Student: The target is a winged helix DNA-binding protein from an unclassified Caulobacter: MRHRNTVLESLELFREQNPNIWVSNMLAFLYVCENEGINVKELAQVCRFNEATASRSIRSLAEKDTPGALPPALGLIELVQNPQDGRGRLLRLTEKGRRLRDELDGIIRAGHTIVLPAA
The starting design is a 66-residue minibinder: MSEEERLERLEAAVEDGSEEAWIDFYKWFMKEYWGEDIDDDDFDEDEFLEFRRFLERMMRERRANQ

Modelled complex:
């Protein structure tokens, strides 16, 4: 049972997904966590990525059995079609993605600072 | 794009079999599914070949199960 600071512990969770995970992948995942239901173009806007970076980030987070998924294809995000919206494919967390989100939320609720508070 | 349209375009590329037909399908799919515009300057042959091999395997398995 380690009492690492929140930032370090969160980064360790991402490293467990892939030891060479990119910051862009982590940011894309976290923005989808807060914005389920946006498309890839909207993700680029919120992440402040160009559209190519947003697309490649999602392709690396997608399930490996999806055509065009990029290694490591972590299976954290899925694209779903919403025929009622007309915006094309929408980004949503998979079950694995929701588990990671919930673990990150637990770390955040623990709220360990980098510098120990003054006594 | 509907699943039916994607399957129709995929089957057309498979039936044609030419590299040109597959590249056209790849560029279309990447734009429609992932929102990625691929032109000649952005074309990554290794990614394309992996995409094609994946779909060819998927189609062989699908036909073998029908």
């Amino acid at each position: 049972m380690r009492h690492r600071n929140t930032v370090l512990e969160s980064l360790e969770l991402f490293r467990e997904q892939n030891p060479n995970i990119w910051v862009s992948n982590m940011l894309a995942f976290l923005y989808v966590c807060e914005n389920e239901g946006i498309n890839v173009k909207e993700l680029a806007q919120v992440c402040r990525f160009n559209e190519a970076t947003a697309s490649r980030s999602i392709r690396s987070l997608a399930e490996k059995d999806t055509p065009g998924a990029l290694p490591p294809a972590l299976g954290l995000i899925e694209l779903v079609q919403n025929p009622q919206d007309g915006r094309g494919r929408l980004l949503r967390l998979t079950e694995k993605g929701r588990r990671l989100r919930d673990e990150l939320d637990g770390i955040i609720r623990a709220g360990h600072t980098i510098v120990l508070p003054a006594a | 794009m509907s699943e039916e349209e994607r399957l129709e375009r995929l089957e057309a590329a498979v039936e044609d079999g030419s590299e040109e037909a597959w590249i056209d399908f790849y560029k279309w799919f990447m734009k429609e599914y992932w929102g990625e515009d691929i032109d000649d300057d952005d074309f990554d042959e290794d990614e394309f070949l992996e995409f094609r091999r994946f779909l060819e395997r998927m189609m062989r398995e699908r036909r073998a199960n029908q």
Where do they meet?

Tutor: The site includes the target's helical stretch from Ser55 to Arg59, the following loop through Leu70, and strand residues Leu79 and Arg89. The binder faces it mainly with its second and third helices and the loop between them. All structures and binding effects here are computed, not measured.

Student: The first step swaps binder residues with Trp34Tyr and Phe54Ile. Trp34 nestles among target residues including Ile58, Arg59, Ala62 and Leu79, while Phe54 lies against target Asp65, Thr66 and Pro67. What happens?

Tutor: Predicted affinity holds steady, so the parent, our best design so far, stays. Ile54 keeps those neighbours. Tyr34 preserves tryptophan's hydrogen bond to the target's Pro67 backbone but covers less surface.

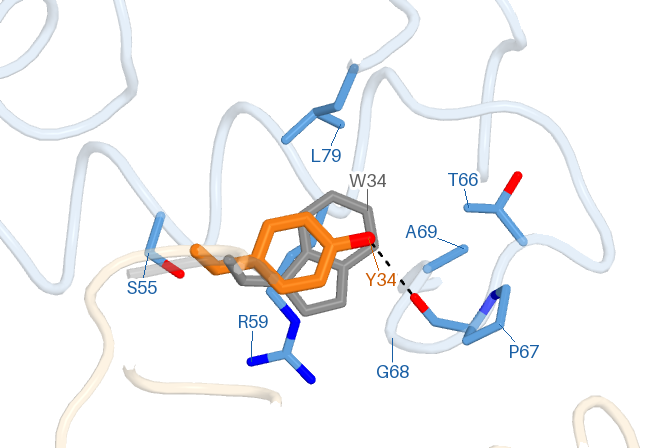
Trp34Tyr near target Arg59, Pro67 and Leu79, with the old side chain gray, the new one orange and target residues blue. Only one of the repeated predictions is pictured each time, with dashes for its possible hydrogen bonds; the discussion ignores those that don't recur across predictions.

Student: And Phe54Ile alone?

Tutor: It ranks higher and becomes the parent. Ile54 touches target Asp65 and Pro67, and binder Arg57 gains a salt bridge to that aspartate. The smaller side chain may let the helix settle better, and Tyr34 probably cancelled this gain before.

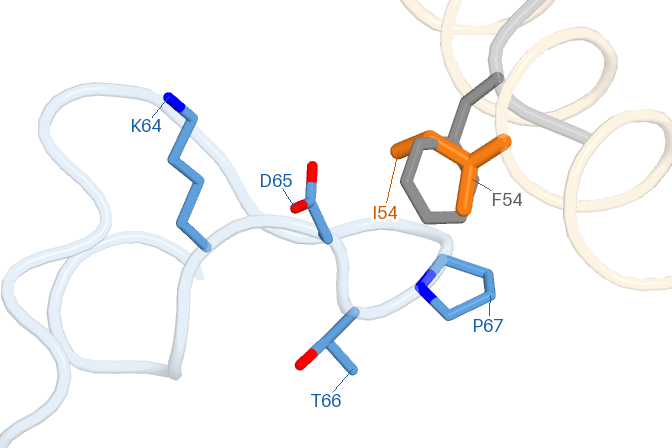
Phe54Ile beside target Asp65, Thr66 and Pro67.

Student: What about Trp34Val with Glu47Trp? Glu47 pairs with target Arg59 and touches Leu70.

Tutor: Predicted affinity decreases sharply, and the binder has no reliable placement. Losing either the large ring or the charge pair could be responsible.

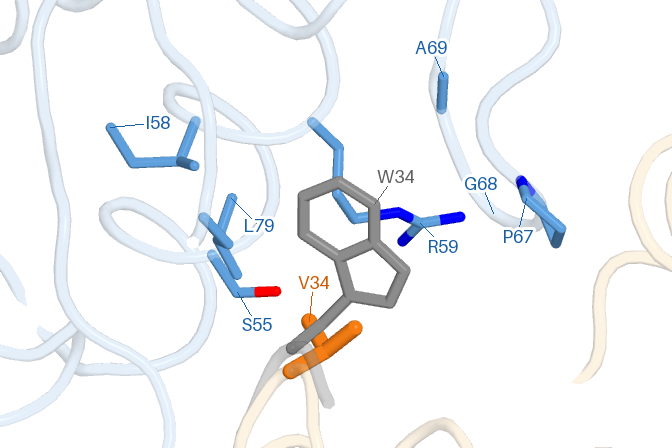
Trp34Val, laid onto the parent's pose, near target Ile58, Arg59 and Leu79.

Student: Next is Glu36Phe, in the binder's loop. The glutamate hydrogen-bonds to target Ser55 and forms a salt bridge with Arg59.

Tutor: That ranks lower. The ring meets target Val40, Ala54, Ser55 and Ile58, but this packing apparently cannot replace the polar bonds.

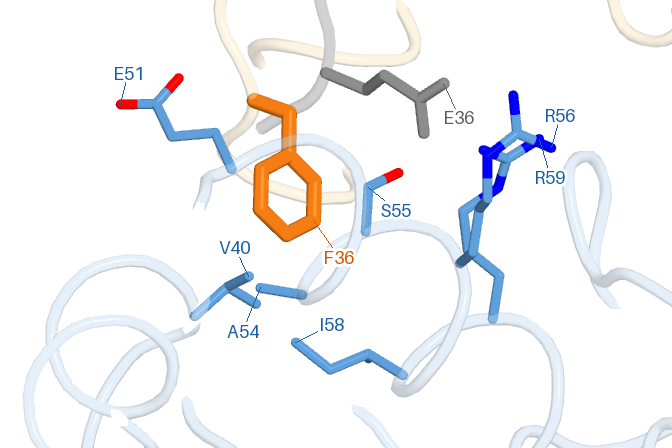
Glu36Phe among target Val40, Ser55, Ile58 and Arg59.

Student: Glu19Asp with Met58Lys? Glu19 has no lasting target contact, and Met58 rests on target Pro67.

Tutor: The pair is predicted to boost binding and is carried forward. Asp19 stays clear of the target, and Lys58 still touches the proline. A positive charge near target Asp65 might help, but neither swap is isolated.

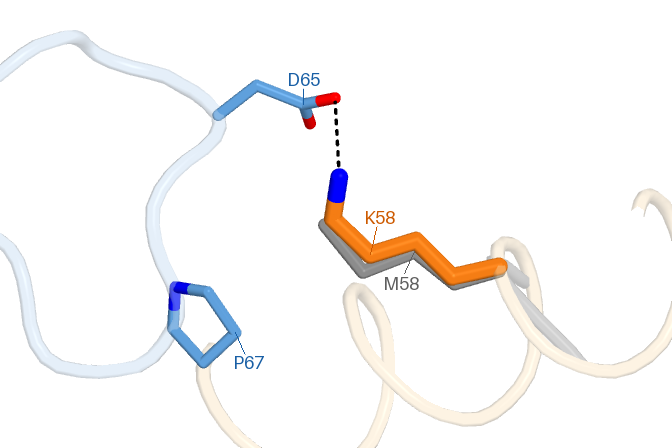
Met58Lys near target Asp65 and Pro67.

Student: Ile54 now touches just target Pro67. How does Ile54Asn fare?

Tutor: Predicted affinity decreases. Asn54 loses hold of the target, although binder Lys58 gains a hydrogen bond to the target's Asp65 backbone. The proline ring probably prefers a nonpolar neighbour.

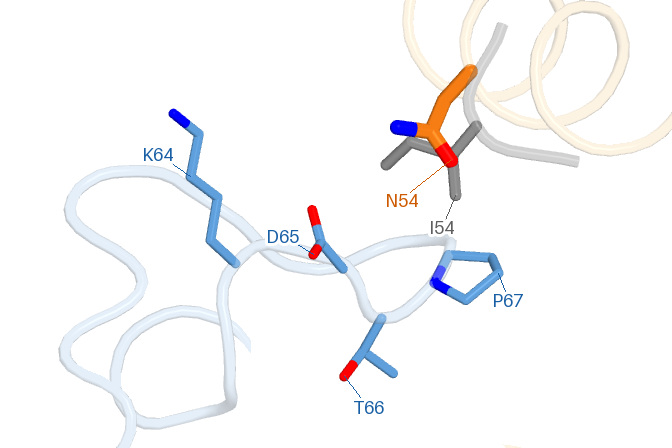
Ile54Asn beside target Asp65, Thr66 and Pro67.

Student: Leu55 also leans on that proline. What does Leu55Met do?

Tutor: The ranking is essentially unchanged, and the parent stays. Methionine keeps the contact, and the same Lys58 hydrogen bond appears. Either nonpolar chain seems adequate.

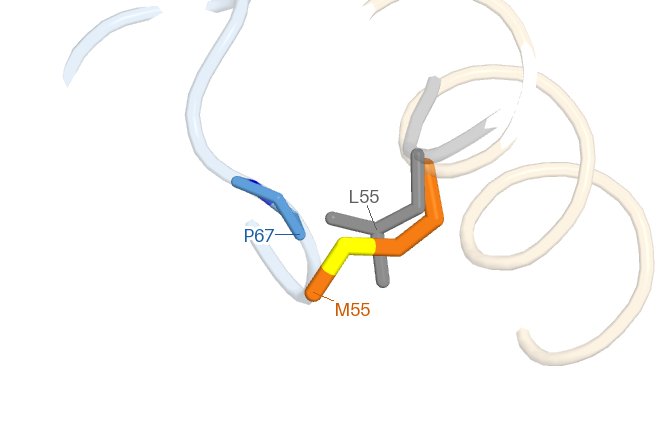
Leu55Met beside target Pro67.

Student: And Leu55Met with Asn65Ala, where the binder's asparagine makes no stable target contact?

Tutor: Again it ranks level, and neither is kept. Met55 sits on the proline and Ala65 stays off the target, which may explain the indifference.

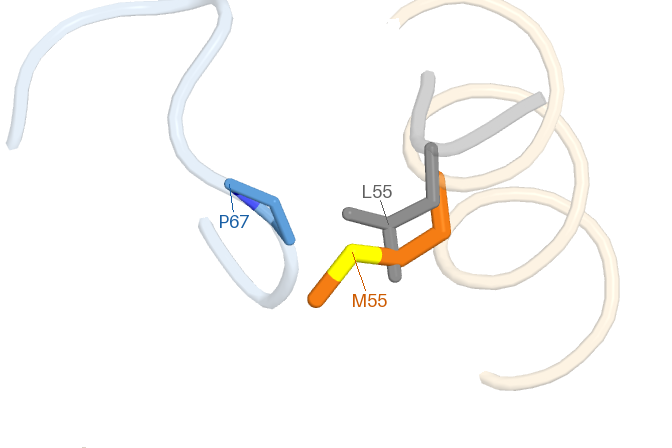
Leu55Met and target Pro67.

Student: Now Phe29Met with Glu47Phe. Phe29 touches target Pro67, and Glu47 pairs with both Arg56 and Arg59 of the target.

Tutor: Together they are predicted to diminish binding greatly, leaving no dependable bound arrangement. Both variants that replace Glu47 fare this way, hinting that its charge matters, but each carries another swap.

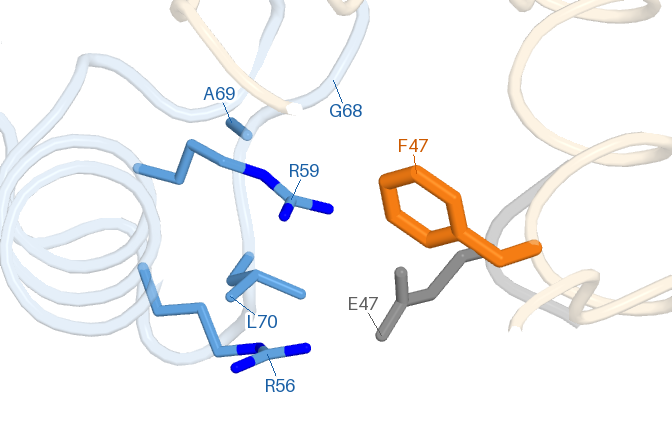
Glu47Phe near target Arg56, Arg59 and Leu70.

Student: What of Glu36His with Phe51Met? Glu36 now reaches both those arginines as well as target Ser55, and Phe51 lies against target Pro67.

Tutor: This ranks far lower. His36 still hydrogen-bonds to the serine but makes no salt bridges, and Met51 only grazes the target's loop. Binder Ile54 and Arg57 also lose their contacts, so the damage seems to spread.

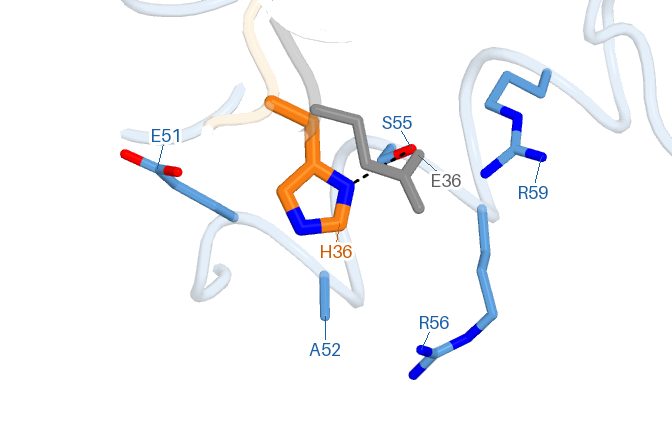
Glu36His near target Glu51, Ser55, Arg56 and Arg59.

Student: Suppose Glu36Val comes with Met30Gly, where the methionine rests against target Arg59?

Tutor: Predicted affinity decreases steeply. Gly30 loses its contact, and Val36 merely touches target Ser55. Arg59 is stripped of both packing and a charge partner, and glycine may also loosen the binder's second helix.

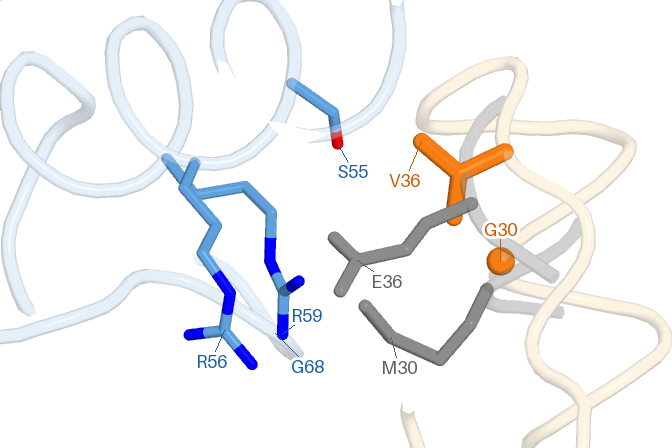
Glu36Val and Met30Gly near target Ser55, Arg56 and Arg59.

Student: How does Glu36Phe alone fare on this parent, with the glutamate engaging both arginines?

Tutor: It ranks much lower. The ring finds target Val40, Ala54, Ser55 and Arg59, but the salt bridges vanish, as does binder Trp34's backbone hydrogen bond to Ser55. The extra charge pairing at stake may explain the larger drop.

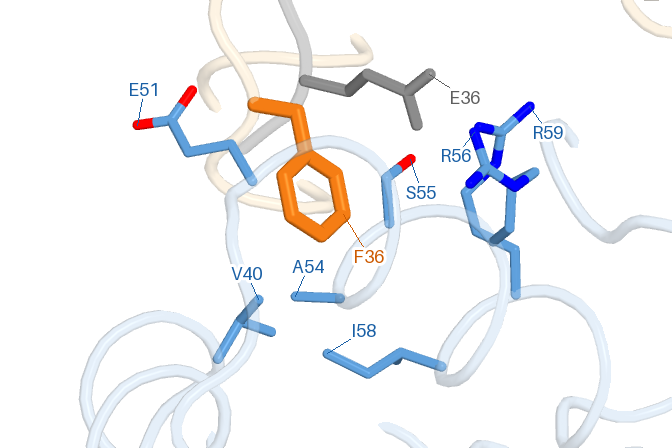
Glu36Phe among target Val40, Ser55, Arg56 and Arg59.

Student: Next come Ser2Thr, Glu5Arg, Trp34Tyr and Arg57Leu. Ser2 brushes target Gln81, Gly86 and Arg87, and Glu5 has no firm contact. Trp34 fills its usual niche, and Arg57 pairs with target Asp65.

Tutor: The set is predicted to diminish binding. Thr2 and Arg5 contribute little contact, Tyr34 no longer reaches target Ala62 or Thr66, and Leu57 forfeits the salt bridge. Those losses are plausible causes, though they can't be separated.

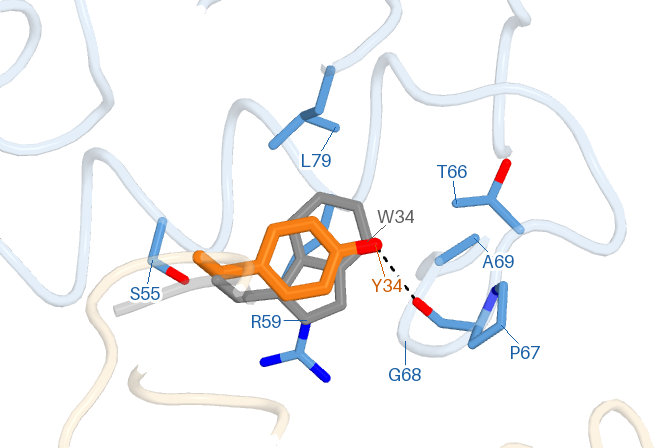
Trp34Tyr near target Arg59, Thr66, Pro67 and Leu79.

Student: What if Phe51Met is the only swap against target Pro67?

Tutor: There is a large decrease in predicted affinity. Met51 still touches the proline, so the contacts alone don't explain it. Aromatic faces stack well on proline rings, and phenylalanine may also brace the binder's fold.

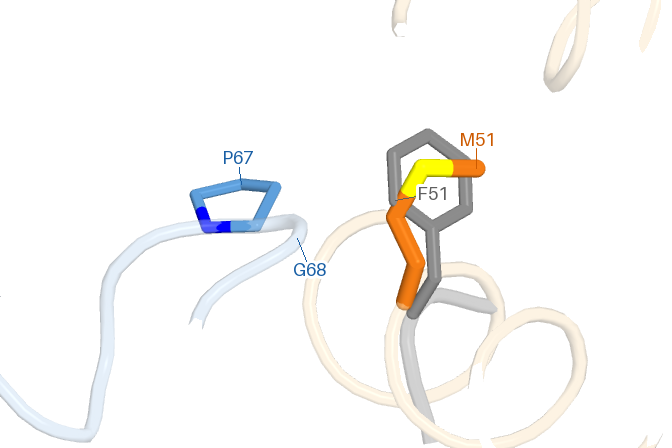
Phe51Met beside target Pro67 and Gly68.

Student: Then Glu5Lys, Glu36Lys, Phe51Trp and Lys58Arg? Glu5 is unengaged, Glu36 holds the target's arginines, and Phe51 and Lys58 touch its proline.

Tutor: The combination ranks far lower. Lys5 stays unengaged, Trp51 and Arg58 keep the proline contact, and Arg58 bonds to the target's Asp65 backbone. Lys36 puts positive charge beside target Arg59, making repulsion a likely contributor.

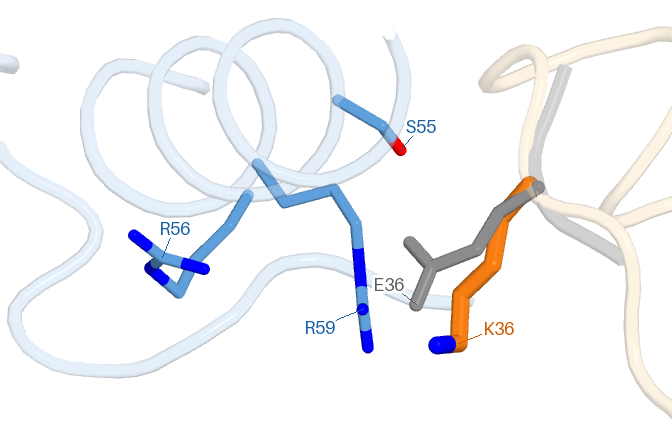
Glu36Lys near target Ser55, Arg56 and Arg59.

Student: How about Ser2Thr, Phe29Tyr, Asp42Gly and Asn65Ala? Ser2 skims the target, Phe29 touches its Pro67, and the other two have no persistent contact.

Tutor: Predicted affinity increases, and all four enter the parent. Thr2 brushes target Gly86 and Arg87, Tyr29 keeps a ring on the proline, and Gly42 and Ala65 stay off the target. The contacts offer no clear reason, and no single swap can be credited.

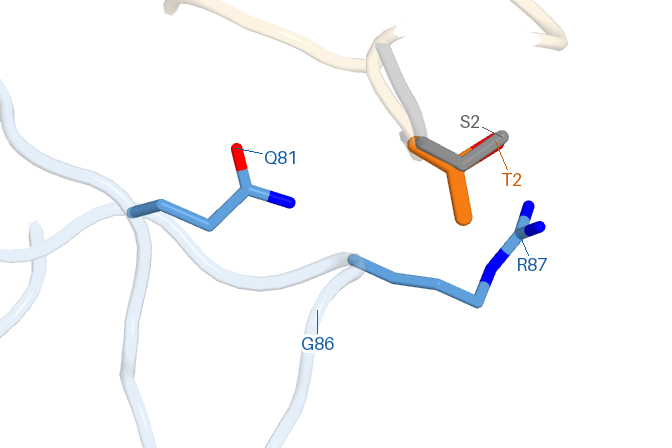
Ser2Thr near target Gln81, Gly86 and Arg87.

Student: Now Met1Glu, Trp34Glu, Glu36Thr and Phe51Leu. Met1's backbone bonds to target Arg87 and Arg89, and the others hold the niche, the arginine pair and the proline, respectively.

Tutor: This is predicted to diminish binding severely, and the binder's position becomes uncertain. Two rings and the loop's charge pairs go together, and Glu34 would bring a charge into a largely nonpolar niche. Any of these could contribute.

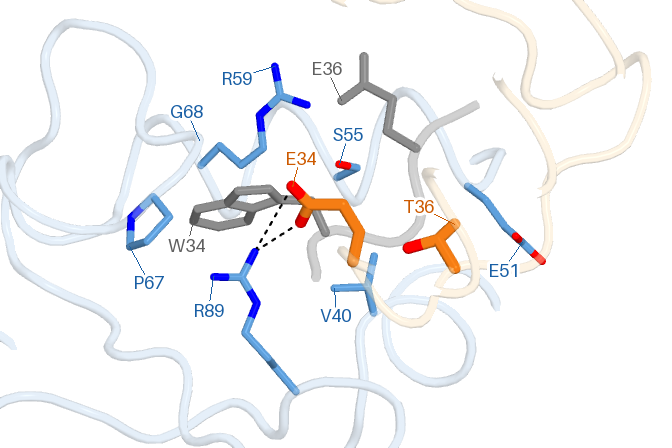
Trp34Glu and Glu36Thr near target Ser55, Arg59 and Pro67.

Student: And Arg57Tyr with Lys58Phe? Both old residues now form salt bridges to target Asp65, and Lys58 also bonds to its backbone and touches Pro67.

Tutor: They rank lower. Neither ring finds a steady partner, which suggests this acidic spot is better served by positive charge.

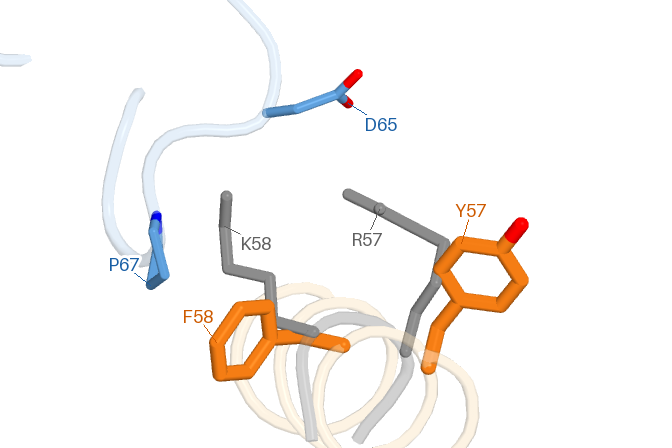
Lys58Phe and Arg57Tyr near target Asp65 and Pro67.

Student: Which design comes out best overall?

Tutor: The one carrying Ser2Thr, Glu19Asp, Phe29Tyr, Asp42Gly, Phe54Ile, Met58Lys and Asn65Ala. It ranks far higher than the start, with a confidently predicted interface.
Its sequence is: MTEEERLERLEAAVEDGSDEAWIDFYKWYMKEYWGEDIDDDGFDEDEFLEFRRILERKMRERRAAQ

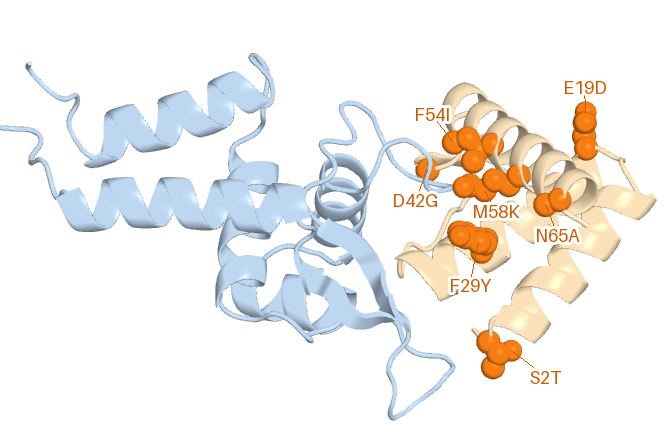
The final complex, with the target pale blue, the binder pale orange and side chains that differ from the start as orange spheres.

Student: So what does this target want from a binder?

Tutor: The predictions favor surrounding target Pro67 with rings and nonpolar chains: binder Tyr29, Phe51, Ile54 and leucine or methionine at 55. They favor Trp34 in the niche by target Ile58, Ala62 and Leu79. They also favor matched charges, with binder Glu36 and Glu47 facing target Arg56 and Arg59, and binder Arg57 and Lys58 facing target Asp65. Single swaps support Glu36, Phe51 and Ile54 directly, while the rest of the case, apart from the tolerance at 55, rests on contacts and combined swaps. The predictions argue against methionine at 51, asparagine at 54, shrinking Trp34, and trading salt bridges for bulk or like charge.